# Fitting an antibody to an acidic face of BRR2

A protein surface crowded with carboxylates is costly to cover: each buried charge loses its water and needs a replacement partner, while the nonpolar patches in between need a close fit. That is the problem at this largely helical site on a segment of the pre-mRNA-splicing helicase BRR2, from the Fusarium incarnatum-equiseti species complex.

Target sequence: MEDITYRPRTAATRAIFDSIITIVANNLGDVPHEVVCSTADAVLEYLKDDNIKGLDKKREVDDILGVTLRPKQWNGLVALGKKITDYGAQDDDENNSTA

Starting antibody Fv: VH: QVQLVQSGAEVKKPGASVKVSCKASGYTFSFPRLSWVRQAPGQGLEWMGVINVKGNTKYAQKLQGRVTMTTDTSTSTAYMELRSLRSDDTAVYYCAREYFRGFDVWGQGTTVTVSS VL: DIQMTQSPSSLSASVGDRVTITCRASEDVYNWLSWYQQKPGKAPKLLIYAIDRLQTGVPSRFSGSGSGTDFTLTISSLQPEDFATYYCQQGYSGSTFGQGTKLEIK

Folding the sequences together gives this model.
């Protein structure tokens, strides 16, 4: 499978990504599941990036979702992004991480 | 492979409108944000605007009032309509998927010719 | 609106040369700077995004650098297939492209 959508490799990273999908689905409303998954992938890439500057992460995610996330929703996403980054290092260790 | 496939070439008179479509081709594809970019013959690239999956738009100030961008997420198709065409709207029109504010997937382009 | 100014507008070089193209923004664009290659009759191709991140499938001879308002695309050893027009693009506020740099074979 080409690297179009984040593909978690452990039960832990899968559960974290499913939680991100749920938050995204709840904010996008009635759109196809494929759109929800692709949007969650984009949100995850912003959440994982430690070098984003100028535009804060929340503003980018709000723009992608077409909403203004309430503080509880935003803080939840930030926590999930941190968790998946931490567990992502474990994913790399457990697999042949490069071609 | 995921591709953006655009509608065919158009020839229009000044004052008319044109509506260009952009459809994802291949397996599952989605665009959290999709931009339209045009290029007049022998000229550089000009960003026209962006639309997100919920239909929120931002247009280049130069085109505000003449352009409407829409999407149909059920068919993974985006549309750009440019009204009140002028001869200087003659260009190739591209749709492009945004990722990290860059454009990583581009349609093949749609030539629009506006001539009297 | 943020203006993007490329330098030079055109450039002649030989295969194997190191080529540098610069891009200046009228105000800070932070990380939101990308580079594209375009050949006649084709859509642009993304080379670099977020200043220095290489797009999948782009050869490692391409690199990006810079910060704030001043950015550079470098081709370390020019190949025959690299003769094209190159554009920078800011994505911080809407989007704006530079005017392009045409790279020709000497």
């Amino acid at each position: 499978m080409e690297d179009i959508t984040y593909r978690p490799r452990t039960a832990a990273t899968r559960a974290i990504f499913d939680s991100i999908i749920t938050i995204v689905a709840n904010n996008l409303g009635d759109v196809p599941h494929e759109v929800v998954c692709s949007t969650a992938d984009a949100v995850l890439e912003y959440l994982k990036d430690d070098n984003i500057k100028g535009l804060d992460k929340k503003r980018e995610v709000d723009d992608i979702l077409g909403v203004t996330l309430r503080p509880k929703q935003w803080n939840g996403l930030v926590a999930l992004g941190k968790k998946i980054t931490d567990y992502g290092a474990q994913d790399d260790d457990e697999n042949n991480s490069t071609a | 492979q995921v591709q953006l496939v655009q509608s065919g070439a158009e020839v229009k008179k000044p004052g008319a409108s044109v509506k260009v479509s952009c459809k994802a081709s291949g397996y599952t594809f989605s665009f959290p944000r999709l931009s339209w970019v045009r290029q007049a013959p022998g000229q550089g690239l000009e960003w026209m605007g962006v639309i997100n999956v919920k239909g929120n738009t931002k247009y280049a100030q130069k085109l505000q009032g003449r352009v409407t961008m829409t999407t149909d997420t059920s068919t993974s198709t985006a549309y750009m309509e440019l009204r009140s065409l002028r001869s200087d709207d003659t260009a190739v029109y591209y749709c492009a998927r945004e990722y990290f504010r860059g454009f990583d997937v581009w349609g093949q382009g749609t030539t629009v010719t506006v001539s009297s | 609106d943020i203006q993007m100014t490329q330098s030079p507008s055109s450039l002649s070089a030989s295969v194997g040369d190191r080529v540098t193209i610069t891009c200046r923004a009228s105000e800070d664009v932070y990380n939101w700077l990308s580079w594209y290659q375009q050949k006649p009759g084709k859509a642009p191709k993304l080379l670099i995004y977020a200043i220095d991140r290489l797009q999948t499938g782009v050869p490692s001879r391409f690199s990006g650098s810079g910060s704030g308002t001043d950015f550079t695309l470098t081709i370390s050893s020019l190949q025959p297939e690299d003769f094209a027009t190159y554009y920078c693009q800011q994505g911080y506020s809407g989007s704006t492209f530079g005017q392009g740099t045409k790279l020709e074979i000497k």

All structures and binding effects here are computed, not measured. Antibody residues are marked VH or VL and numbered sequentially along each chain; residues without a chain label belong to the target. Each step is compared with the parent sequence, the best design so far.

## Step 1: VH F100N

VH Phe100, in CDR-H3, packs against Glu45, Tyr46 and Asp49. Is F100N predicted to raise, lower or preserve binding?

Lower it. The variant finds no reliable pose, suggesting that this parent depends on the ring's packing.

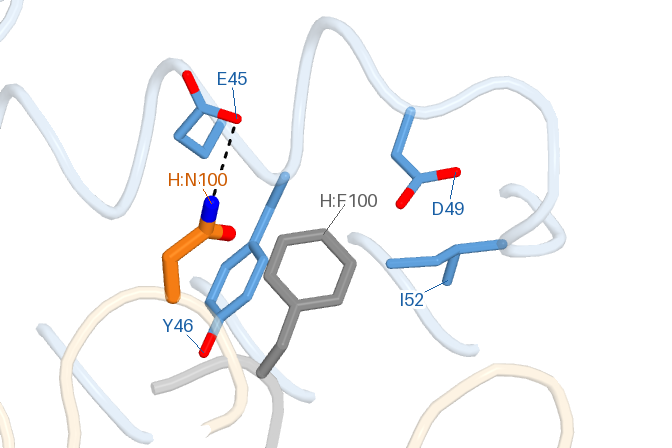
VH F100N near Glu45, Tyr46, Asp49 and Ile52, with the old side chain gray, the new one orange and target residues blue. Throughout, dashed lines are the polar contacts of just the one model drawn; the text counts only contacts that most of the models share.

## Step 2: VL R53K

VL Arg53, in CDR-L2, forms a salt bridge with Asp49. Hypothetically, would R53K make binding worse or better?

Worse, by prediction, and the pose becomes uncertain. Lysine keeps the charge, so arginine's reach and broad hydrogen-bonding group may be what matter.

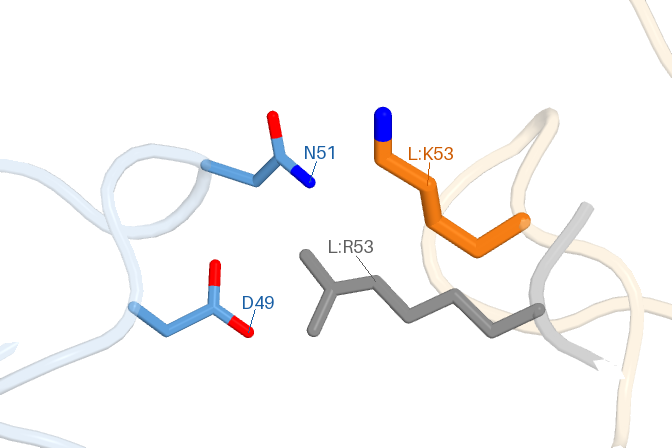
VL R53K with Asp49 and Asn51.

## Step 3: VH S30A/Y99R

VH Ser30, in CDR-H1, grazes Ser38, while VH Tyr99, in CDR-H3, packs and hydrogen-bonds with Glu45. Would S30A/Y99R be expected to raise or lower binding?

Raise it, most likely, and both mutations enter the parent sequence. VH Ala30 still grazes Ser38, and VH Arg99 forms a salt bridge with Glu45. The charges suit each other, but neither mutation can take the credit alone.

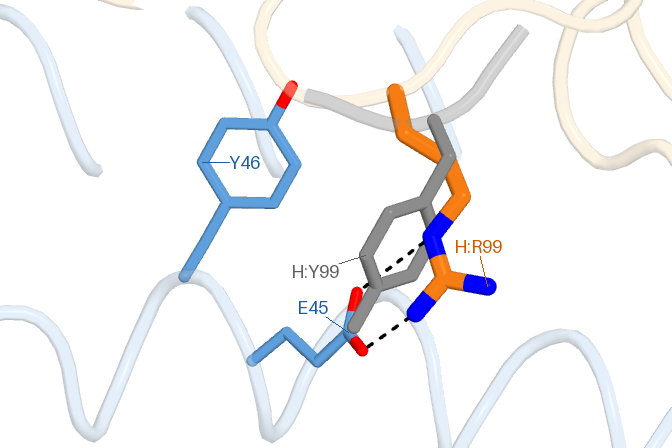
VH Y99R with Glu45 and Tyr46.

## Step 4: VH R101V

VH Arg101, in CDR-H3, pairs with Glu60 and Asp63, close to the like-charged Arg59. Is R101V predicted to be affinity-enhancing, affinity-reducing or affinity-neutral?

Affinity-reducing. Valine packs on Ile52, and VH Val2, Arg97 and Arg99 pick up Asp3, but these gains apparently cannot replace the lost salt bridges.

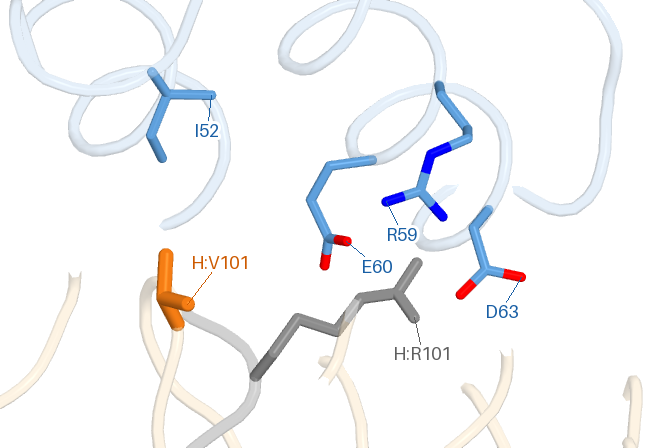
VH R101V with Ile52, Arg59, Glu60 and Asp63.

## Step 5: VL Y30R

VL Tyr30, in CDR-L1, has no lasting target contact in this parent. Would the Y30R variant be expected to bind better or worse?

Far better, and it becomes the parent sequence. VL Arg30 forms a salt bridge with Asp56 and VL Tyr92 gains packing on Arg59, although VH Lys54 leaves Leu28. The gain probably comes from giving an idle position a partner of opposite charge.

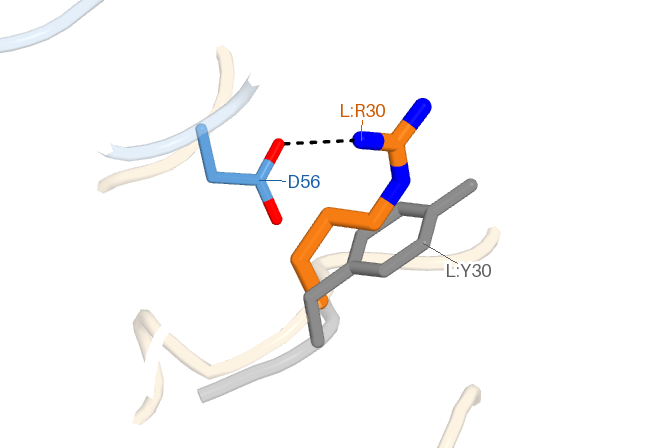
VL Y30R with Asp56.

## Step 6: VH N56S

VH Asn56, in CDR-H2, only brushes Gly66. Would N56S improve predicted binding?

Probably not; it looks worse. Serine makes no stable contact, VH Asn52 loses its hydrogen bond to the Asp63 backbone, and VH Lys54 trades packing on Gly66 for Leu28. The asparagine may help position its loop.

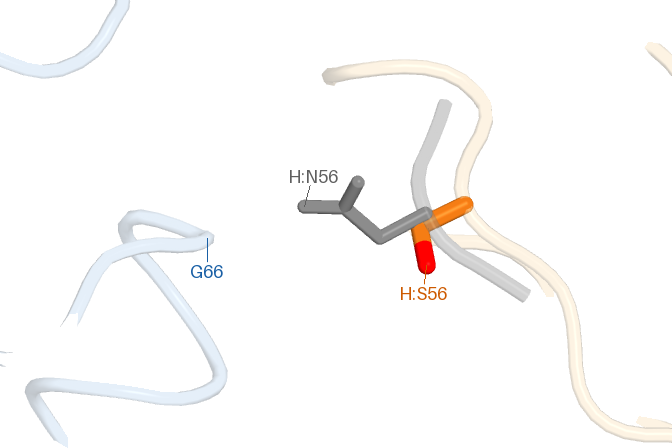
VH N56S with Gly66.

## Step 7: VH R33I

VH Arg33, in CDR-H1, hydrogen-bonds to Tyr46 and pairs with Glu60 and Asp63. Is R33I predicted to raise, lower or preserve binding?

Roughly preserve it, so the parent stays. Isoleucine packs on Asp63 and Ile64, and VH Phe100 reaches Met1. New packing may offset the lost polar contacts.

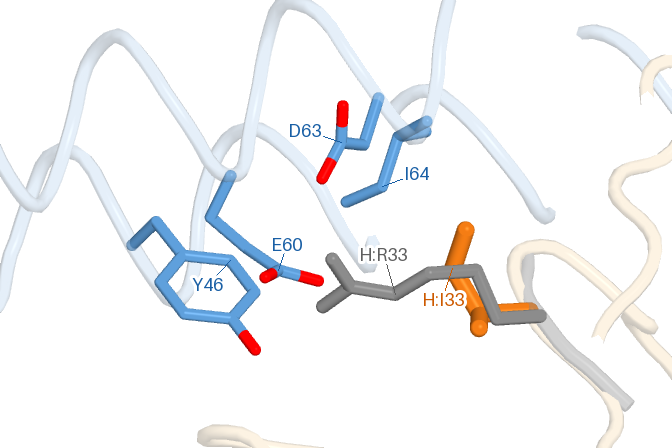
VH R33I with Tyr46, Glu60, Asp63 and Ile64.

## Step 8: VH N56D/R99S

VH Asn56 lies lightly against Gly66, and VH Arg99 pairs with Glu45. Hypothetically, would N56D/R99S make binding worse or better?

Far worse, by prediction. VH Asp56 still brushes Gly66, VH Ser99 holds no contact, and VH Arg101 loses Glu60. Adding a negative charge while removing a positive one plausibly hurts on an acidic surface, though the two effects cannot be separated.

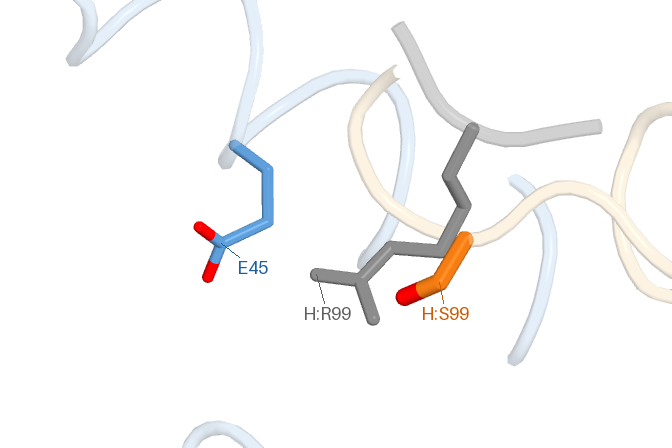
VH R99S with Glu45.

## Step 9: VH R99Y/F100R

Beside the VH Arg99 bridge to Glu45, VH Phe100 packs on Glu45, Tyr46, Asp49 and Ile52, and its backbone hydrogen-bonds to Tyr46. Would R99Y/F100R be expected to raise or lower binding?

Lower it, most likely. The pose shifts: VH Tyr99 hydrogen-bonds to Asp41, VH Arg100 pairs with Asp41 and packs on Glu45, and VH Arg101 loses Asp63. The new contacts seem not to repay those given up.

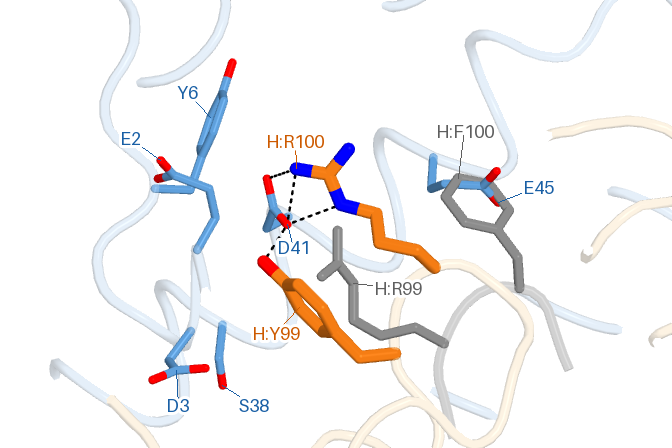
VH R99Y/F100R with Asp41, Glu45 and nearby residues, the old binder overlaid on the new pose.

## Step 10: VH R99Y

VH Arg99 again starts from its salt bridge with Glu45. Is R99Y alone predicted to be affinity-enhancing, affinity-reducing or affinity-neutral?

About neutral, and the parent stays. Tyrosine hydrogen-bonds to Glu45 and packs on it and Ile4, so positive charge appears dispensable here. This points to F100R, alone or in combination, as the trouble in step 9, and cautions against crediting step 3 to arginine alone.

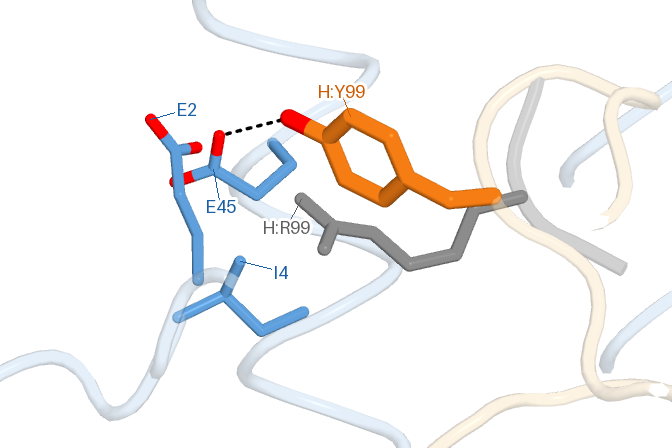
VH R99Y with Glu2, Ile4 and Glu45.

## Step 11: VH T28S

VH Thr28, in CDR-H1, makes only glancing contact with Ser38. Would the T28S variant be expected to bind better or worse?

Neither; about the same, so it is not kept. Serine packs on Glu34, and threonine's methyl group seems to matter little.

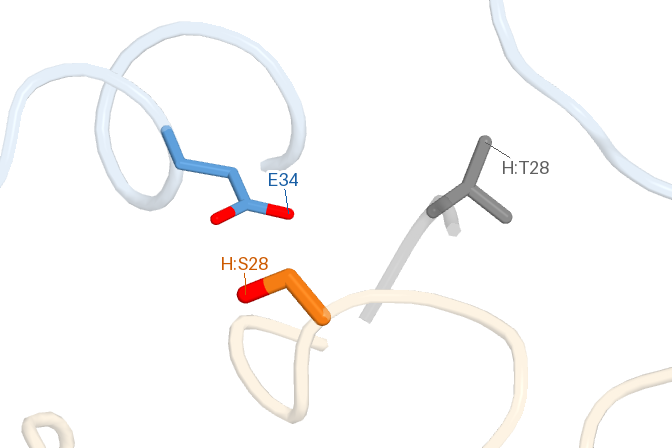
VH T28S with Glu34, the old binder overlaid on the new pose.

## Step 12: VH R33D/V53N

VH Arg33 engages Tyr46, Glu60 and Asp63, while VH Val53, in CDR-H2, packs on Leu28 and Val35. Would R33D/V53N improve predicted binding?

Probably not; it looks far worse, with no dependable pose. Aspartate would face other carboxylates, and asparagine would put a polar amide on a hydrophobic patch. Either could be responsible.

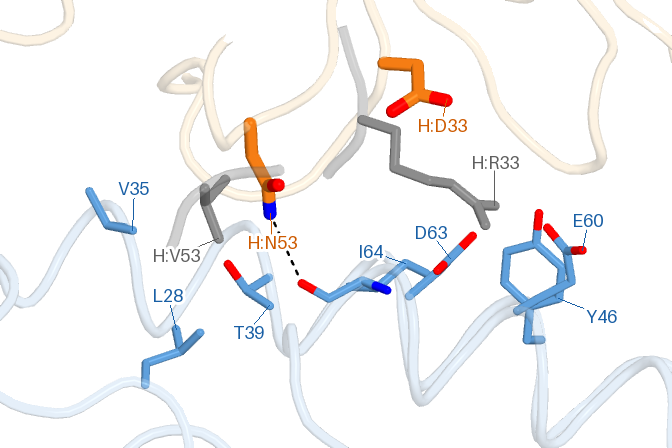
VH R33D/V53N with Leu28, Val35, Tyr46, Glu60 and Asp63.

## Step 13: VH R33T/F100I

VH Arg33 bridges to Glu60 and Asp63, and VH Phe100 covers Glu45, Tyr46, Asp49 and Ile52. Is R33T/F100I predicted to raise, lower or preserve binding?

Lower it. VH Thr33 has no lasting contact, and VH Ile100 reaches only Glu45 and Tyr46. VH Arg99 gains Asp41 and VH Arg101 swaps Glu60 for Asp49, but both smaller side chains may leave too much surface uncovered.

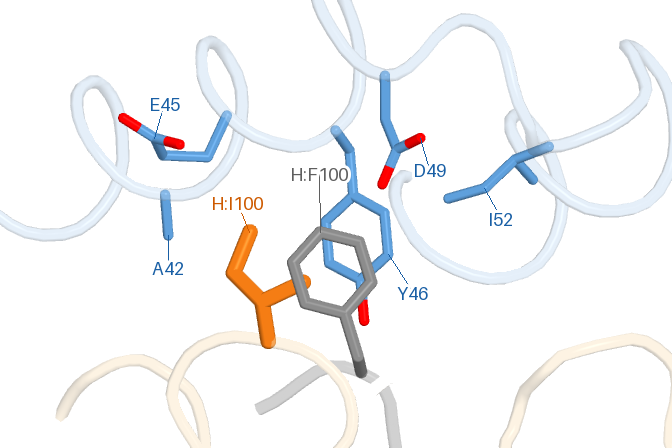
VH F100I with Ala42, Glu45, Tyr46, Asp49 and Ile52.

## Step 14: VL R53G/Y92F

VL Arg53 pairs with Asp49, while VL Tyr92, in CDR-L3, meets Arg59 through packing and a backbone hydrogen bond. Hypothetically, would R53G/Y92F make binding worse or better?

Far worse, by prediction. VL Gly53 merely grazes Asn51, VL Phe92 holds no contact, and CDR-H2 loses contacts with Leu28, Asp63 and Gly66. Losing the arginine fits step 2, but the missing hydroxyl may also count.

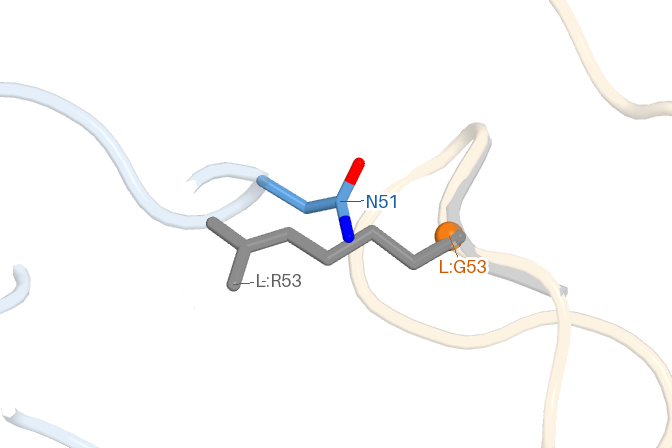
VL R53G with Asn51, the old binder overlaid on the new pose.

## Step 15: VH R99E/VL Y92S

VH Arg99 pairs with Glu45, and VL Tyr92 rests on Arg59. Would VH R99E/VL Y92S be expected to raise or lower binding?

Lower it, most likely. VH Glu99 sits near the like-charged Glu45, and VL Ser92 loses touch with the target. Repulsion and lost packing could both contribute.

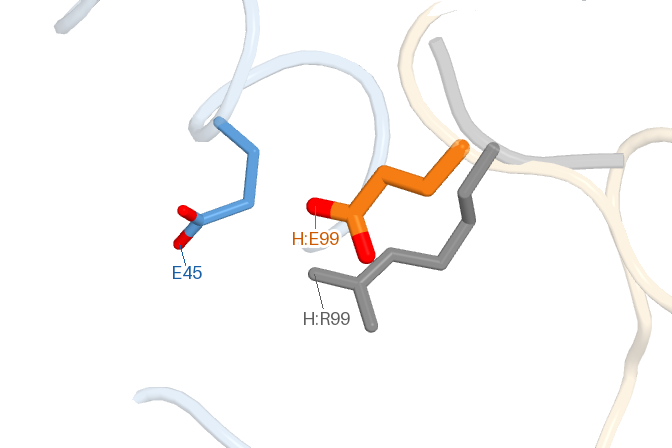
VH R99E with Glu45.

## Step 16: VH F100N/F103S

VH Phe100 packs on Glu45, Tyr46, Asp49 and Ile52, whereas VH Phe103, also in CDR-H3, has no stable target contact. Is F100N/F103S predicted to be affinity-enhancing, affinity-reducing or affinity-neutral?

Affinity-enhancing, and both mutations join the parent sequence. VH Asn100 packs on Met1, while VH Ser103 stays out of contact. VH Arg97 gains a salt bridge with Asp3 and VH Arg99 one with Asp41, as VH Arg101 leaves Glu60.

Removing both rings may let the loop rearrange and deploy its arginines differently. F100N fared worse in step 1, but the parent has changed since, so F103S cannot be singled out as the cause.

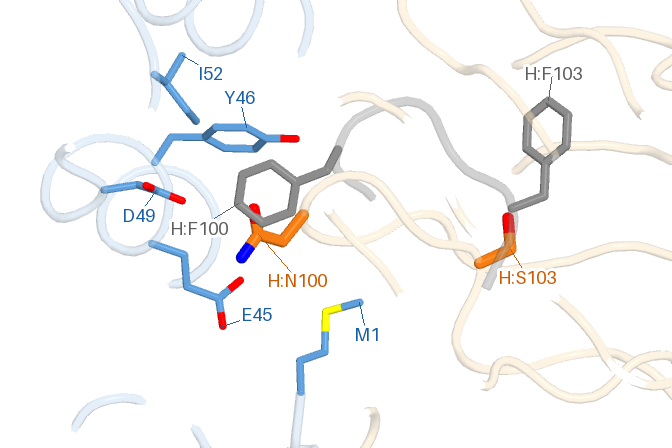
VH F100N/F103S with Met1, Glu45, Tyr46, Asp49 and Ile52.

## Step 17: VH P32Y/R101Y

VH Pro32, in CDR-H1, packs on Ala42 and Ile64. VH Arg101 now pairs with Asp49, packs on Tyr46 and Ile52, and hydrogen-bonds to Tyr46 through its backbone. Would the P32Y/R101Y variant be expected to bind better or worse?

Far worse, and no convincing pose emerges. A bulky ring may not fit proline's place, and the other tyrosine cannot form a salt bridge; their shares are unknown.

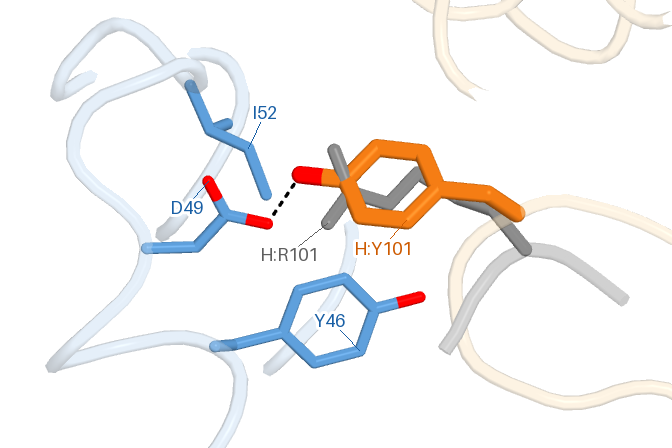
VH R101Y with Tyr46, Asp49 and Ile52.

## Step 18: VH R101G/VL N31Q

VH Arg101 engages Tyr46, Asp49 and Ile52, while VL Asn31, in CDR-L1, hydrogen-bonds to the Asn51 backbone. Would VH R101G/VL N31Q improve predicted binding?

Probably not; it looks far worse. VH Gly101 only brushes Tyr46, and VL Gln31 trades the hydrogen bond for packing on Ile52. VL Trp32 and Tyr92 lose hydrogen bonds to Glu60 and Asp56, respectively. Losing the arginine is a plausible cause, consistent with step 4, but is not isolated here.

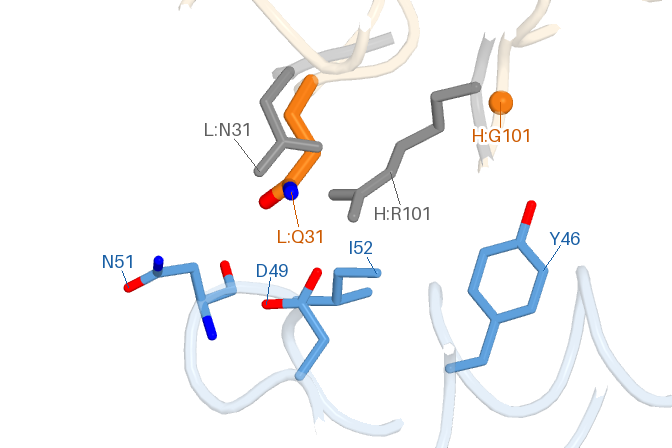
VH R101G/VL N31Q with Tyr46, Asp49, Asn51 and Ile52.

## What this target wants

The best design comes from step 16 and carries VH S30A/Y99R/F100N/F103S and VL Y30R. It is predicted to bind far better than the starting antibody, with a confidently modelled interface.

Final sequence: VH: QVQLVQSGAEVKKPGASVKVSCKASGYTFAFPRLSWVRQAPGQGLEWMGVINVKGNTKYAQKLQGRVTMTTDTSTSTAYMELRSLRSDDTAVYYCARERNRGSDVWGQGTTVTVSS VL: DIQMTQSPSSLSASVGDRVTITCRASEDVRNWLSWYQQKPGKAPKLLIYAIDRLQTGVPSRFSGSGSGTDFTLTISSLQPEDFATYYCQQGYSGSTFGQGTKLEIK

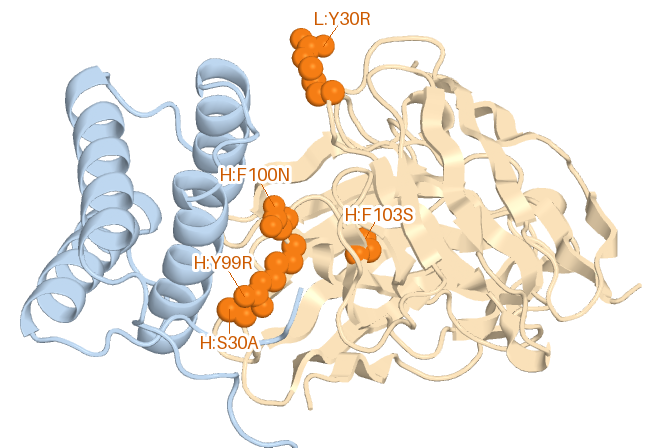
The final complex, with the target pale blue, the binder pale orange and side chains that differ from the start as orange spheres.

The predictions favor arginines that reach particular carboxylates: VL Arg30 at Asp56, and VL Arg53 and VH Arg101 at Asp49. VH Arg99 meets Asp3, Asp41 and Glu45, and VH Arg33 meets Glu60 and Asp63, although an earlier parent tolerates tyrosine at VH 99 or isoleucine at VH 33.

Around these charges, the modelled interface uses compact nonpolar side chains, with VH Pro32 on Ala42 and Ile64 and VH Val53 on Leu28 and Val35. Aromatic VL Trp32 and Tyr92 cover the stretch from Ile52 to Glu60, and VL Asn31 and VH Asn52 hydrogen-bond to the target backbone. Their individual contributions remain untested.

The predictions argue against lysine at VL 53, serine at VH 56 and replacing VH Arg101. Every variant that adds an acidic residue also fares worse, though each carries a second mutation. VH 100 depends on context: asparagine is favored there only in the later parent, together with VH Ser103.